# Reading the interface between a minibinder and Fusobacterium dUTP diphosphatase

The binder covers a largely helical surface of dUTP diphosphatase from Fusobacterium, where hydrophobic side chains lie among charged ones, with loops alongside. Every structure and every effect on binding described here comes from computer prediction, not measurement.

Target sequence: MQIKKPETFEELLELQRILDENTTKTRENGFTPRQRNEIDIILSLDDELQEWLKELPSELNFKTWKQKEYSRDKEHEEITDILFFILQLTNYEEFYKIPFKKSFDDWVEPKIKTVYETELEARKIIVYFFKKDLYHEQFRDDILEDYKMLCNWRKFSKQDILDKYFEKWQKNMERINKDWTLKK

Starting design: MSERIREYYREVGRLKREAKRLVYEANDAPESERAPLWAEIYRIMREIQRLDGLIGRELVKEARRRAR

Predicted structure:
């Protein structure tokens, strides 16, 4: 497959496979990363969910004491990083491919109205269901739907996510080539 | 896994999907209609928590039977 901005779920999975294959290679310094298992991926997903929460605007951020200025671009980066791990999970366990492809193909951008009186409650419910589905095997095939709810809530469209995914994928590939193979 | 635990998981799954649907409905609703939608979402969330407790108790019972 040619390297291009992804439009389909299969294109995303292939880009992710390429990235993940390169991150597992033995480095020039002799280090070989341990093989990742499903639990490693689930923990990475949860960790990235927390990183995204740390980039929410102050009125929605759980770090009430921080004076950090809000950056839409940083939130965009972190919410996109969650998709990287969802794709890694899908490549790890084919069971997820059918439900996640269906969820991705059904991704419609809802009409977004401002719901400010309930924004903190929306955060509570959406994050609760994401974590519940993430750690309960019986429900884990709903994770991409939960991700779409995060994106819809914060008004990141499907295209916003695809564009950022490809941008970050390219940066990650460049970092691997520079940081892990050039040092001798 | 016992049939009782499977029944609980099925009900939790049904309730989760309904709650998620209601979140989308609340996002699209006129401001005057949102409060009852969120009230129903919270009712569902509490029922899920109750079922989670029942599942946990049943899993402990199963683990104890296996460890005898």
């Amino acid at each position: 497959m040619q390297i291009k901005k992804p439009e389909t779920f299969e294109e995303l999975l292939e880009l992710q496979r390429i990235l993940d294959e390169n991150t597992t290679k033995t480095r020039e310094n002799g280090f070989t990363p341990r093989q990742r298992n499903e639990i490693d991926i689930i923990l990475s997903l949860d960790d990235e969910l927390q990183e995204w929460l740390k980039e929410l605007p102050s009125e929605l951020n759980f770090k009430t004491w921080k004076q950090k200025e809000y950056s839409r671009d940083k939130e965009h980066e972190e919410i996109t990083d969650i998709l990287f791990f969802i794709l890694q999970l899908t490549n790890y366990e084919e069971f997820y491919k059918i439900p996640f492809k269906k969820s991705f193909d059904d991704w419609v951008e809802p009409k977004i109205k401002t719901v400010y009186e309930t924004e903190l409650e929306a955060r509570k419910i959406i994050v609760y269901f994401f974590k519940k589905d993430l750690y309960h095997e019986q429900f884990r095939d709903d994770i991409l739907e939960d991700y779409k709810m995060l994106c819809n809530w914060r008004k990141f469209s499907k295209q916003d996510i695809l564009d950022k995914y490809f941008e970050k994928w390219q940066k990650n590939m460049e970092r691997i080539n520079k940081d892990w193979t050039l040092k001798k | 896994m016992s049939e009782r635990i499977r029944e609980y998981y099925r009900e939790v799954g049904r309730l989760k999907r309904e709650a998620k649907r209601l979140v989308y409905e609340a996002n699209d609703a006129p401001e005057s209609e949102r409060a009852p939608l969120w009230a129903e979402i919270y009712r569902i969330m509490r029922e899920i928590q109750r079922l989670d407790g029942l599942i946990g108790r049943e899993l402990v019972k199963e683990a104890r039977r296996r460890a005898r």

The 68-residue binder meets this surface with two helices. The first lies against the target's Phe129, Phe139 and Met149 and nearby aspartates, and the second against its Glu121, Ile125 and Tyr128. Each trial alters the best design so far, called the template, and is compared with it.

## The first helix and its neighbours

Trial 1 makes the change Y9T, which is predicted to be neutral. The binder's Tyr9 rests against the target's loop residues Gln138 and Phe139. The threonine variant cannot be placed reliably, so what replaces those contacts is unknown. The template stays as it is.

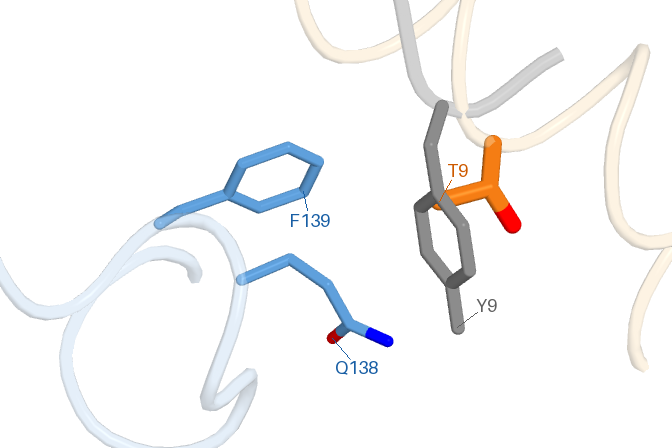
Y9T beside the target's Gln138 and Phe139, with the old side chain gray, the new one orange and target residues blue. In every panel, a dashed line is a polar contact in that particular model; some don't hold up in repeat predictions, and the text doesn't count them.

In trial 2, K16V, computed binding goes down, and the change is dropped. The binder's Lys16 lies against the target's Phe129, Lys132 and Phe139 and forms salt bridges with Asp133 and Asp142. The variant's placement is uncertain, but valine is short and branches at its beta carbon, which may suit this helical site poorly.

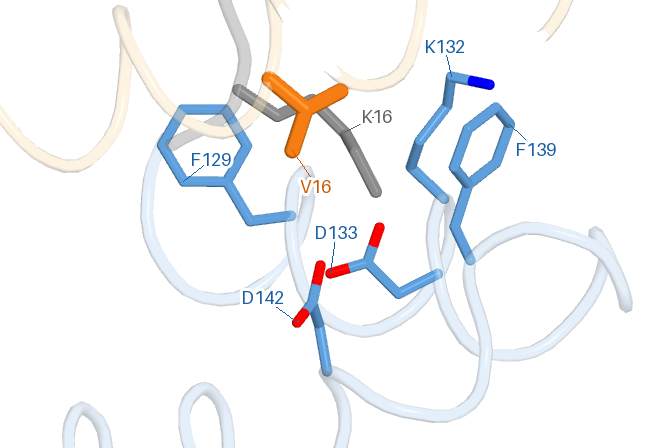
K16V among the target's Phe129, Lys132, Asp133, Phe139 and Asp142.

Trial 3 introduces N27W, and the result is expected to be a much stronger binder. Where Asn27 only grazes the target's Lys113, Trp27 settles against its Ile126, Met149 and Trp153. The broad indole ring probably buries hydrophobic surface that a small polar side chain leaves uncovered. Elsewhere, the binder's Arg17 gains a salt bridge to the target's Asp142, and the binder's Tyr24 reaches the target's Pro110. This design becomes the template.

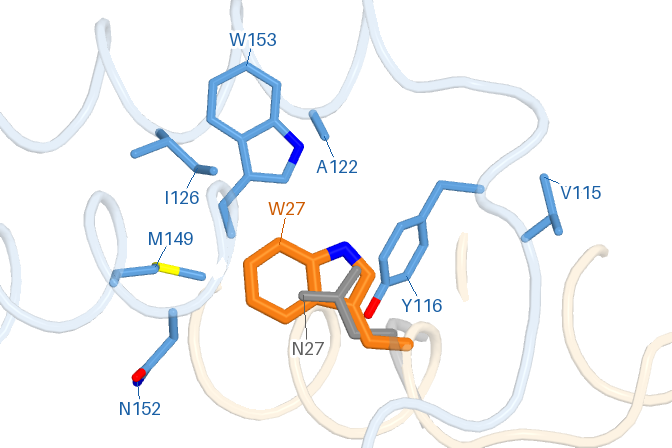
N27W with target residues including Ile126, Met149 and Trp153.

Trial 4 combines K16L and W38L, and computed binding goes up. Leu16 keeps contact with the target's Lys132 and Phe139 but gives up Phe129 and the salt bridges. On the second helix, Trp38 covers the target's Glu121, Ala122 and Ile125, whereas Leu38 just brushes Ile125. The binder's Val23 also gains contact with the target's Phe129. Neither change can take the credit alone, though the lost interactions appear dispensable. Both enter the template.

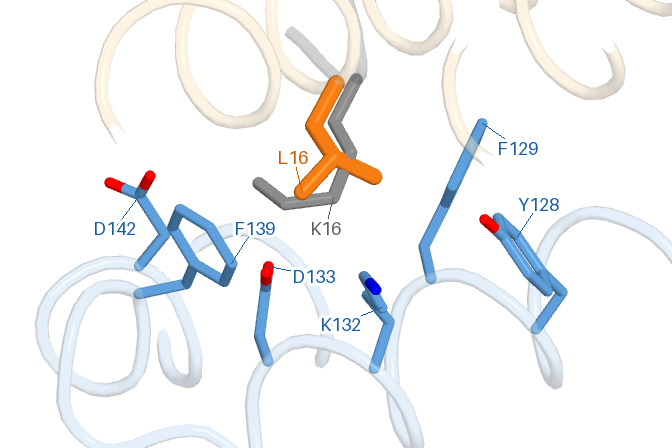
K16L near the target's Phe129, Lys132, Asp133, Phe139 and Asp142.

## Around the target's Tyr128, Phe129 and Met149

Trial 5, M45I, leaves computed binding about level. Methionine and isoleucine both lean on the target's Tyr128, suggesting that either hydrophobic shape serves here. The template keeps Met45.

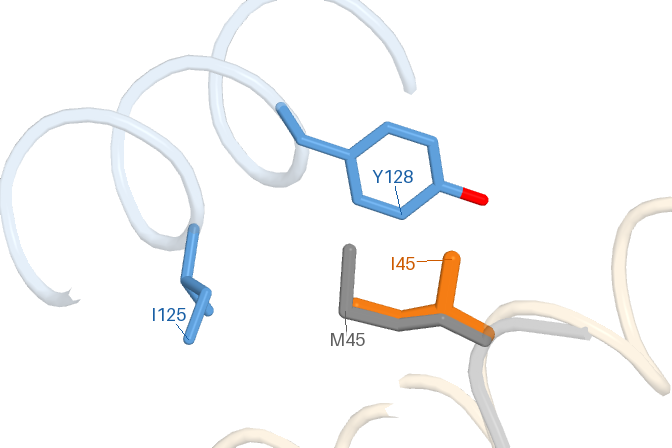
M45I next to the target's Ile125 and Tyr128.

With Y24L in trial 6, the modelled interface deteriorates sharply. The binder's Tyr24 sits against the target's Pro110, Met149 and Asn152, and hydrogen-bonds to that asparagine. No dependable arrangement emerges for the variant. Leucine has neither the flat ring nor the hydroxyl, so hydrophobicity alone seems insufficient, and Tyr24 stays.

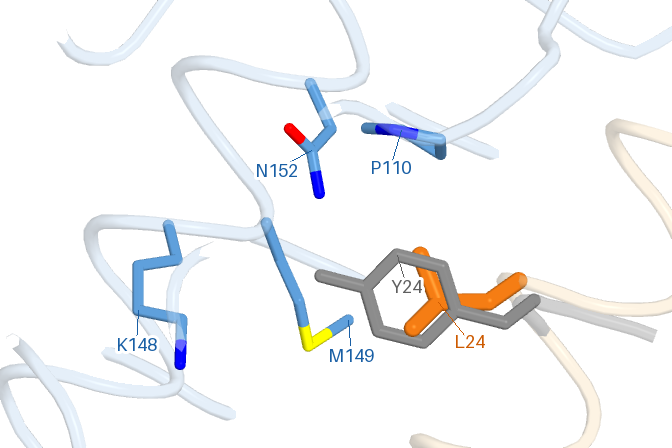
Y24L with the target's Pro110, Lys148, Met149 and Asn152.

Trial 7 pairs L16I with K20R and is predicted to be strongly deleterious. The binder's Lys20 lies along the target's Phe129 and Met149 while forming salt bridges to Asp133 and Asp146. Arg20 adds a bridge to Asp142 but loses Phe129, as does the binder's Val23. Ile16 picks up that ring, and the binder's Ile48 gains the target's Lys132.

Altered packing around Phe129 or beta branching at binder position 16 could be responsible. The added salt bridge does not rescue the pair, which is discarded.

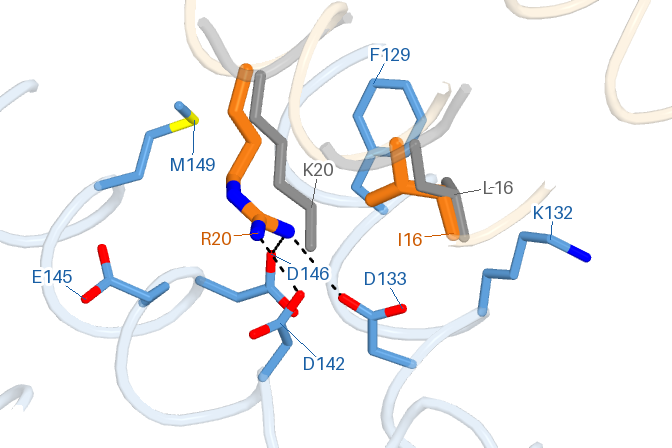
K20R and L16I amid target residues including Phe129, Asp133, Asp142 and Asp146.

Trial 8 brings V23T and I55T, with little effect on computed binding. Thr23 keeps valine's contact with the target's Met149 but not with Phe129, and the binder's Tyr9 loses the target's Phe139. Binder position 55 makes no lasting contact in either form. Threonine's similarity to valine in shape may explain the tolerance. Neither change is adopted.

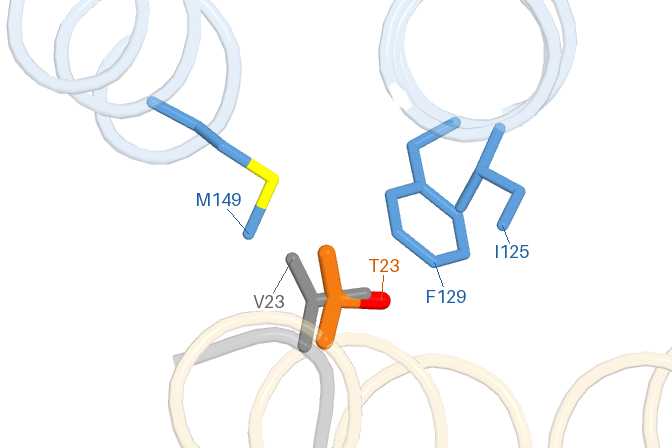
V23T beside the target's Ile125, Phe129 and Met149.

In trial 9, K20Y and D52E give what is expected to be a far weaker binder. In the template, Lys20 pairs with the target's Asp133 and Asp146, and Asp52 with the target's Lys132. Glutamate preserves the negative charge, while tyrosine removes the positive one, making K20Y the likelier cause. That remains a guess, since the changes come together and the variant's position is unresolved. The template is unchanged.

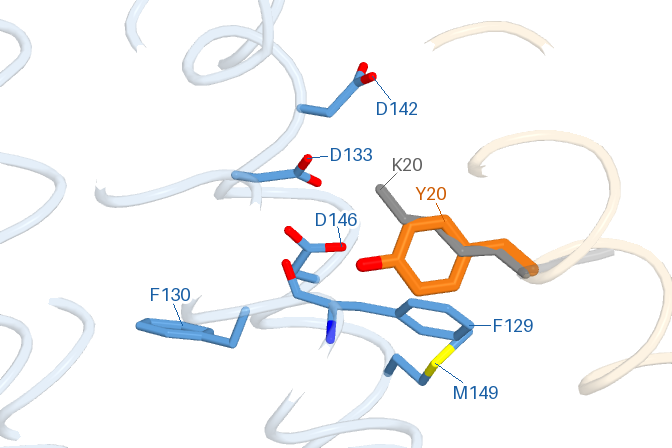
K20Y, laid onto the earlier design's pose, near the target's Phe129, Asp133, Asp146 and Met149.

Trial 10 tests V23A with Y24R, and computed binding goes down steeply. Ala23 retains the target's Phe129 but loses Met149. Arg24 merely skims the target's Glu145 and Met149, without tyrosine's packing or its hydrogen bond to Asn152. The binder shifts, its Arg17 parting from the target's Asp142 and its Trp27 losing contacts that the template makes with the target's Ile112 and Lys113. Alongside trial 6, this suggests that Tyr24 helps seat the helix, although Ala23 may contribute to the loss. Both changes are dropped.

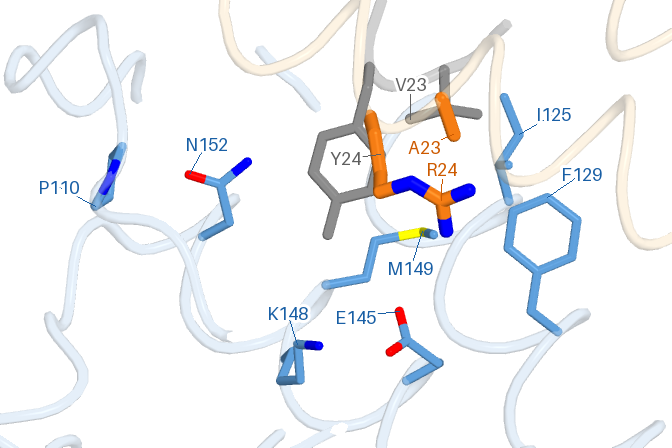
Y24R and V23A with target residues including Pro110, Phe129, Glu145, Met149 and Asn152.

## The target's loops and the adjoining helical surface

The change in trial 11, Y9R, is predicted to be deleterious and is not kept. Arg9 still meets the target's Gln138 but loses Phe139, and the binder's Tyr24 loses its packing against the target's Asn152. Because threonine is neutral here in the starting design, removing the ring is an incomplete explanation. Arginine's charge or length may be the difficulty.

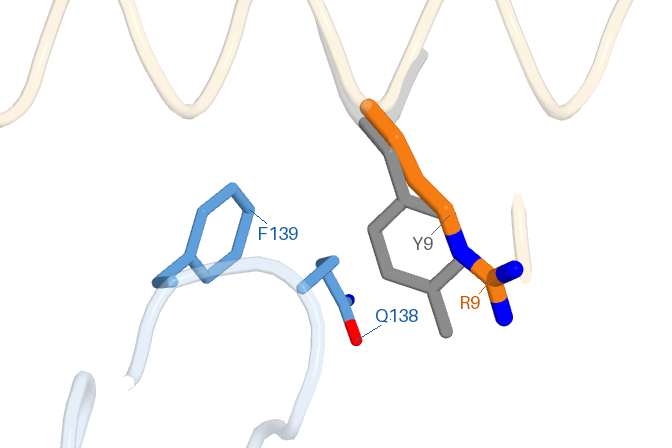
Y9R alongside the target's Gln138 and Phe139.

After R34Y in trial 12, the modelled interface holds about steady. Arg34, on the binder's second helix, only grazes the target's Thr114 and Val115. Tyr34 lies against the target's Glu117 and Thr118 and hydrogen-bonds to the Glu117 backbone, while the binder's Trp27 gains a backbone hydrogen bond with Thr114. The contacts do not explain why no benefit follows, and the template keeps Arg34.

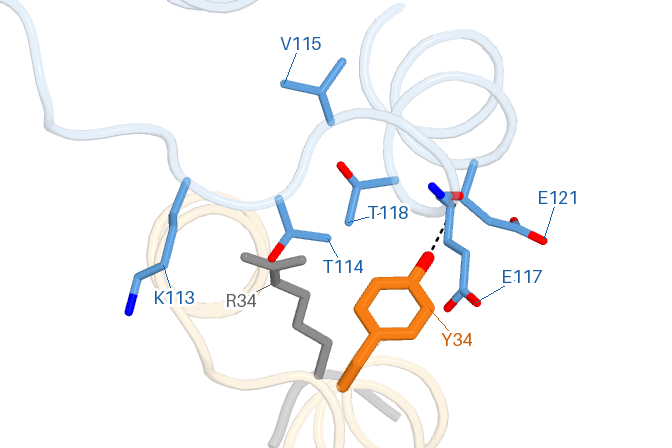
R34Y near the target's Thr114, Val115, Glu117 and Thr118.

Trial 13 joins W27F and D28E, and the design is expected to be a weaker binder. Phe27 preserves tryptophan's contacts with the target's Ile112, Ile126 and Trp153 and its backbone hydrogen bond to Lys113, but trades Met149 for Tyr116. The binder's Asp28 rests on the target's Lys111 and has a backbone hydrogen bond to Lys113, whereas Glu28 hardly engages that loop.

The binder also loses the salt bridge from Arg17 and the packing of Tyr24 against the target's Asn152. Either the smaller ring or the looser hold on the loop could account for the decline, and neither change is retained.

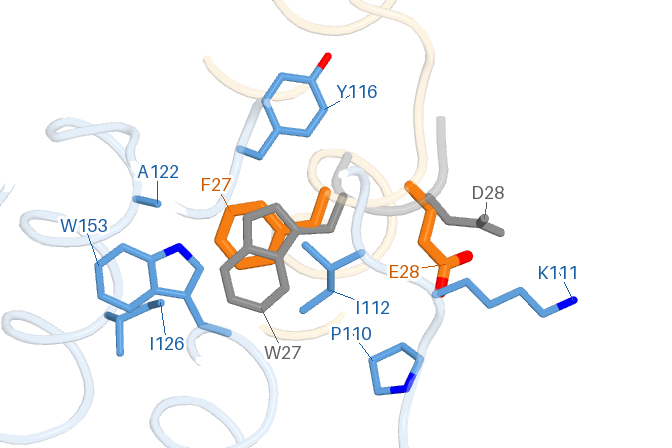
W27F and D28E among target residues including Lys111, Ile112, Tyr116, Ile126 and Trp153.

Trial 14 makes K20G and V23Y, and the modelled interface deteriorates greatly. The template's Lys20 and Val23 both touch the target's Phe129 and Met149, but the variant has no trustworthy placement to compare. Glycine cannot form lysine's salt bridges and tends to destabilize helices, while tyrosine may crowd the space that valine fills. The template stands.

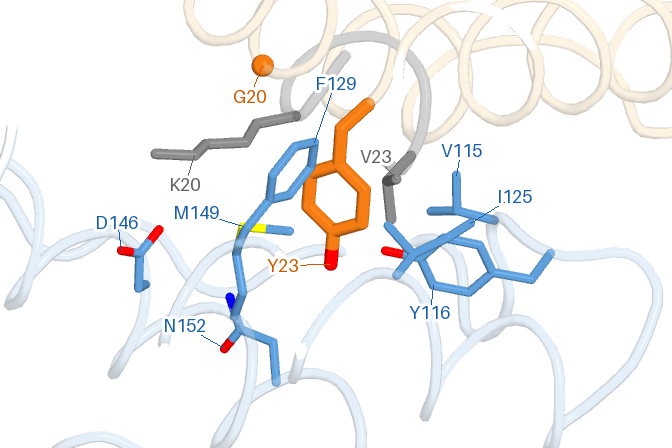
V23Y and K20G with target residues including Ile125, Phe129, Asp146 and Met149.

In trial 15, V12I and W27F together are predicted to be highly deleterious. Ile12 contacts the target's Phe139 just as valine does. Phe27 holds the target's Ile112 and Trp153 and the backbone bond to Lys113, but loses Ile126 and Met149. As in trial 13, phenylalanine may underfill this site, though it is never tested alone and Ile12 could carry a cost of its own. The pair is set aside.

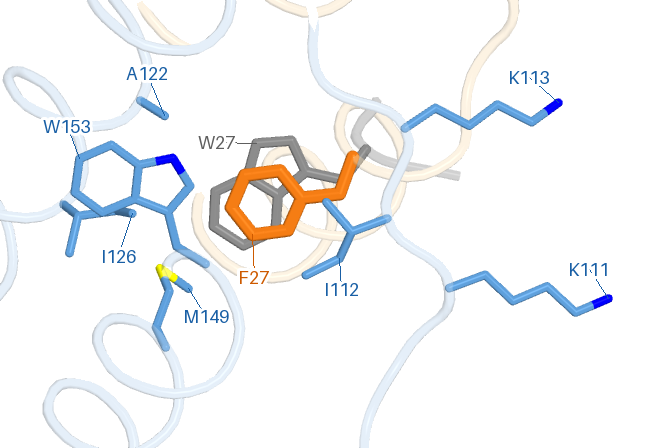
W27F beside target residues including Ile112, Ile126, Met149 and Trp153.

Trial 16 introduces D28Y, and computed binding goes down by a wide margin. Tyr28 lies on the target's Pro110, giving up aspartate's contacts with Lys111 and Lys113. The binder's Tyr24 loses Pro110, and its Trp27 loses the backbone bond to Lys113 while gaining the target's Asn152. The target's Asp142 switches from the binder's Arg17 to Lys20. The bulky ring plausibly disturbs the fit of the loop against the helix, and Asp28 stays.

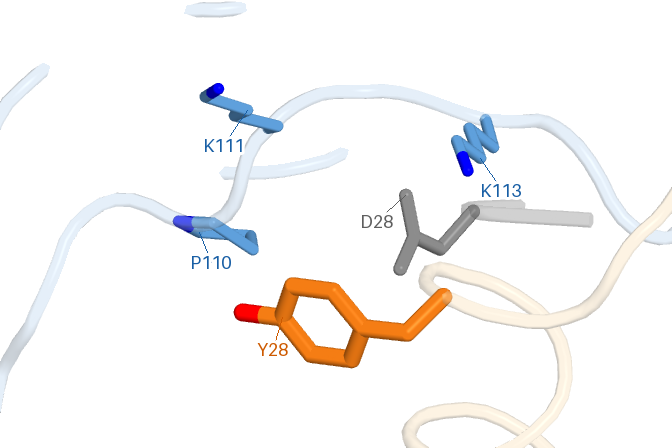
D28Y next to the target's Pro110, Lys111 and Lys113.

## The interface as a whole

The best design is the template from trial 4, carrying K16L, N27W and W38L. Its interface is predicted with confidence, and it is expected to be a much stronger binder than the starting design.

Final design: MSERIREYYREVGRLLREAKRLVYEAWDAPESERAPLLAEIYRIMREIQRLDGLIGRELVKEARRRAR

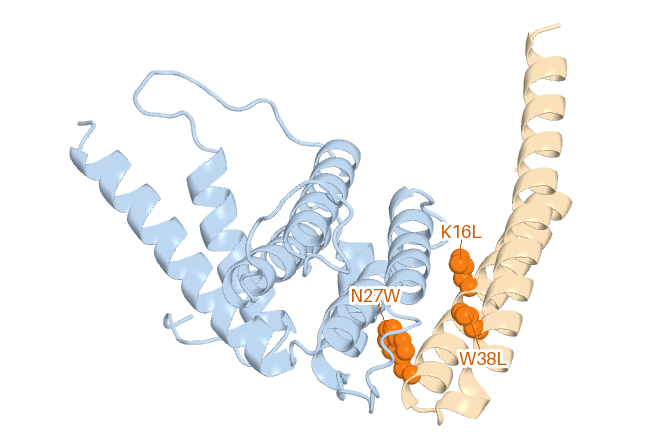
The final complex, with the target pale blue, the binder pale orange and side chains that differ from the start as orange spheres.

The predictions favor a binder anchored by its first helix around the target's Met149. Tryptophan at binder position 27, reaching the target's Ile126 and Trp153, has the clearest support. Beside it, they favor Tyr24 for its ring and hydrogen bond, and the compact Asp28 against the target's loop. Lys20 appears to suit a site that is both hydrophobic and acidic, although the evidence comes only from paired changes. Binder position 16 accepts leucine, and position 23 a small side chain such as valine or threonine.

The second helix appears more tolerant, at least at positions 34, 38, 45 and 55. On the first, the predictions disfavor arginine at 9, valine at 16, leucine at 24 and tyrosine at 28, along with every tested combination that replaces Lys20 or shrinks Trp27. Overall, they favor filling the target's hydrophobic surface with well-fitting side chains over simply adding salt bridges or hydrogen bonds.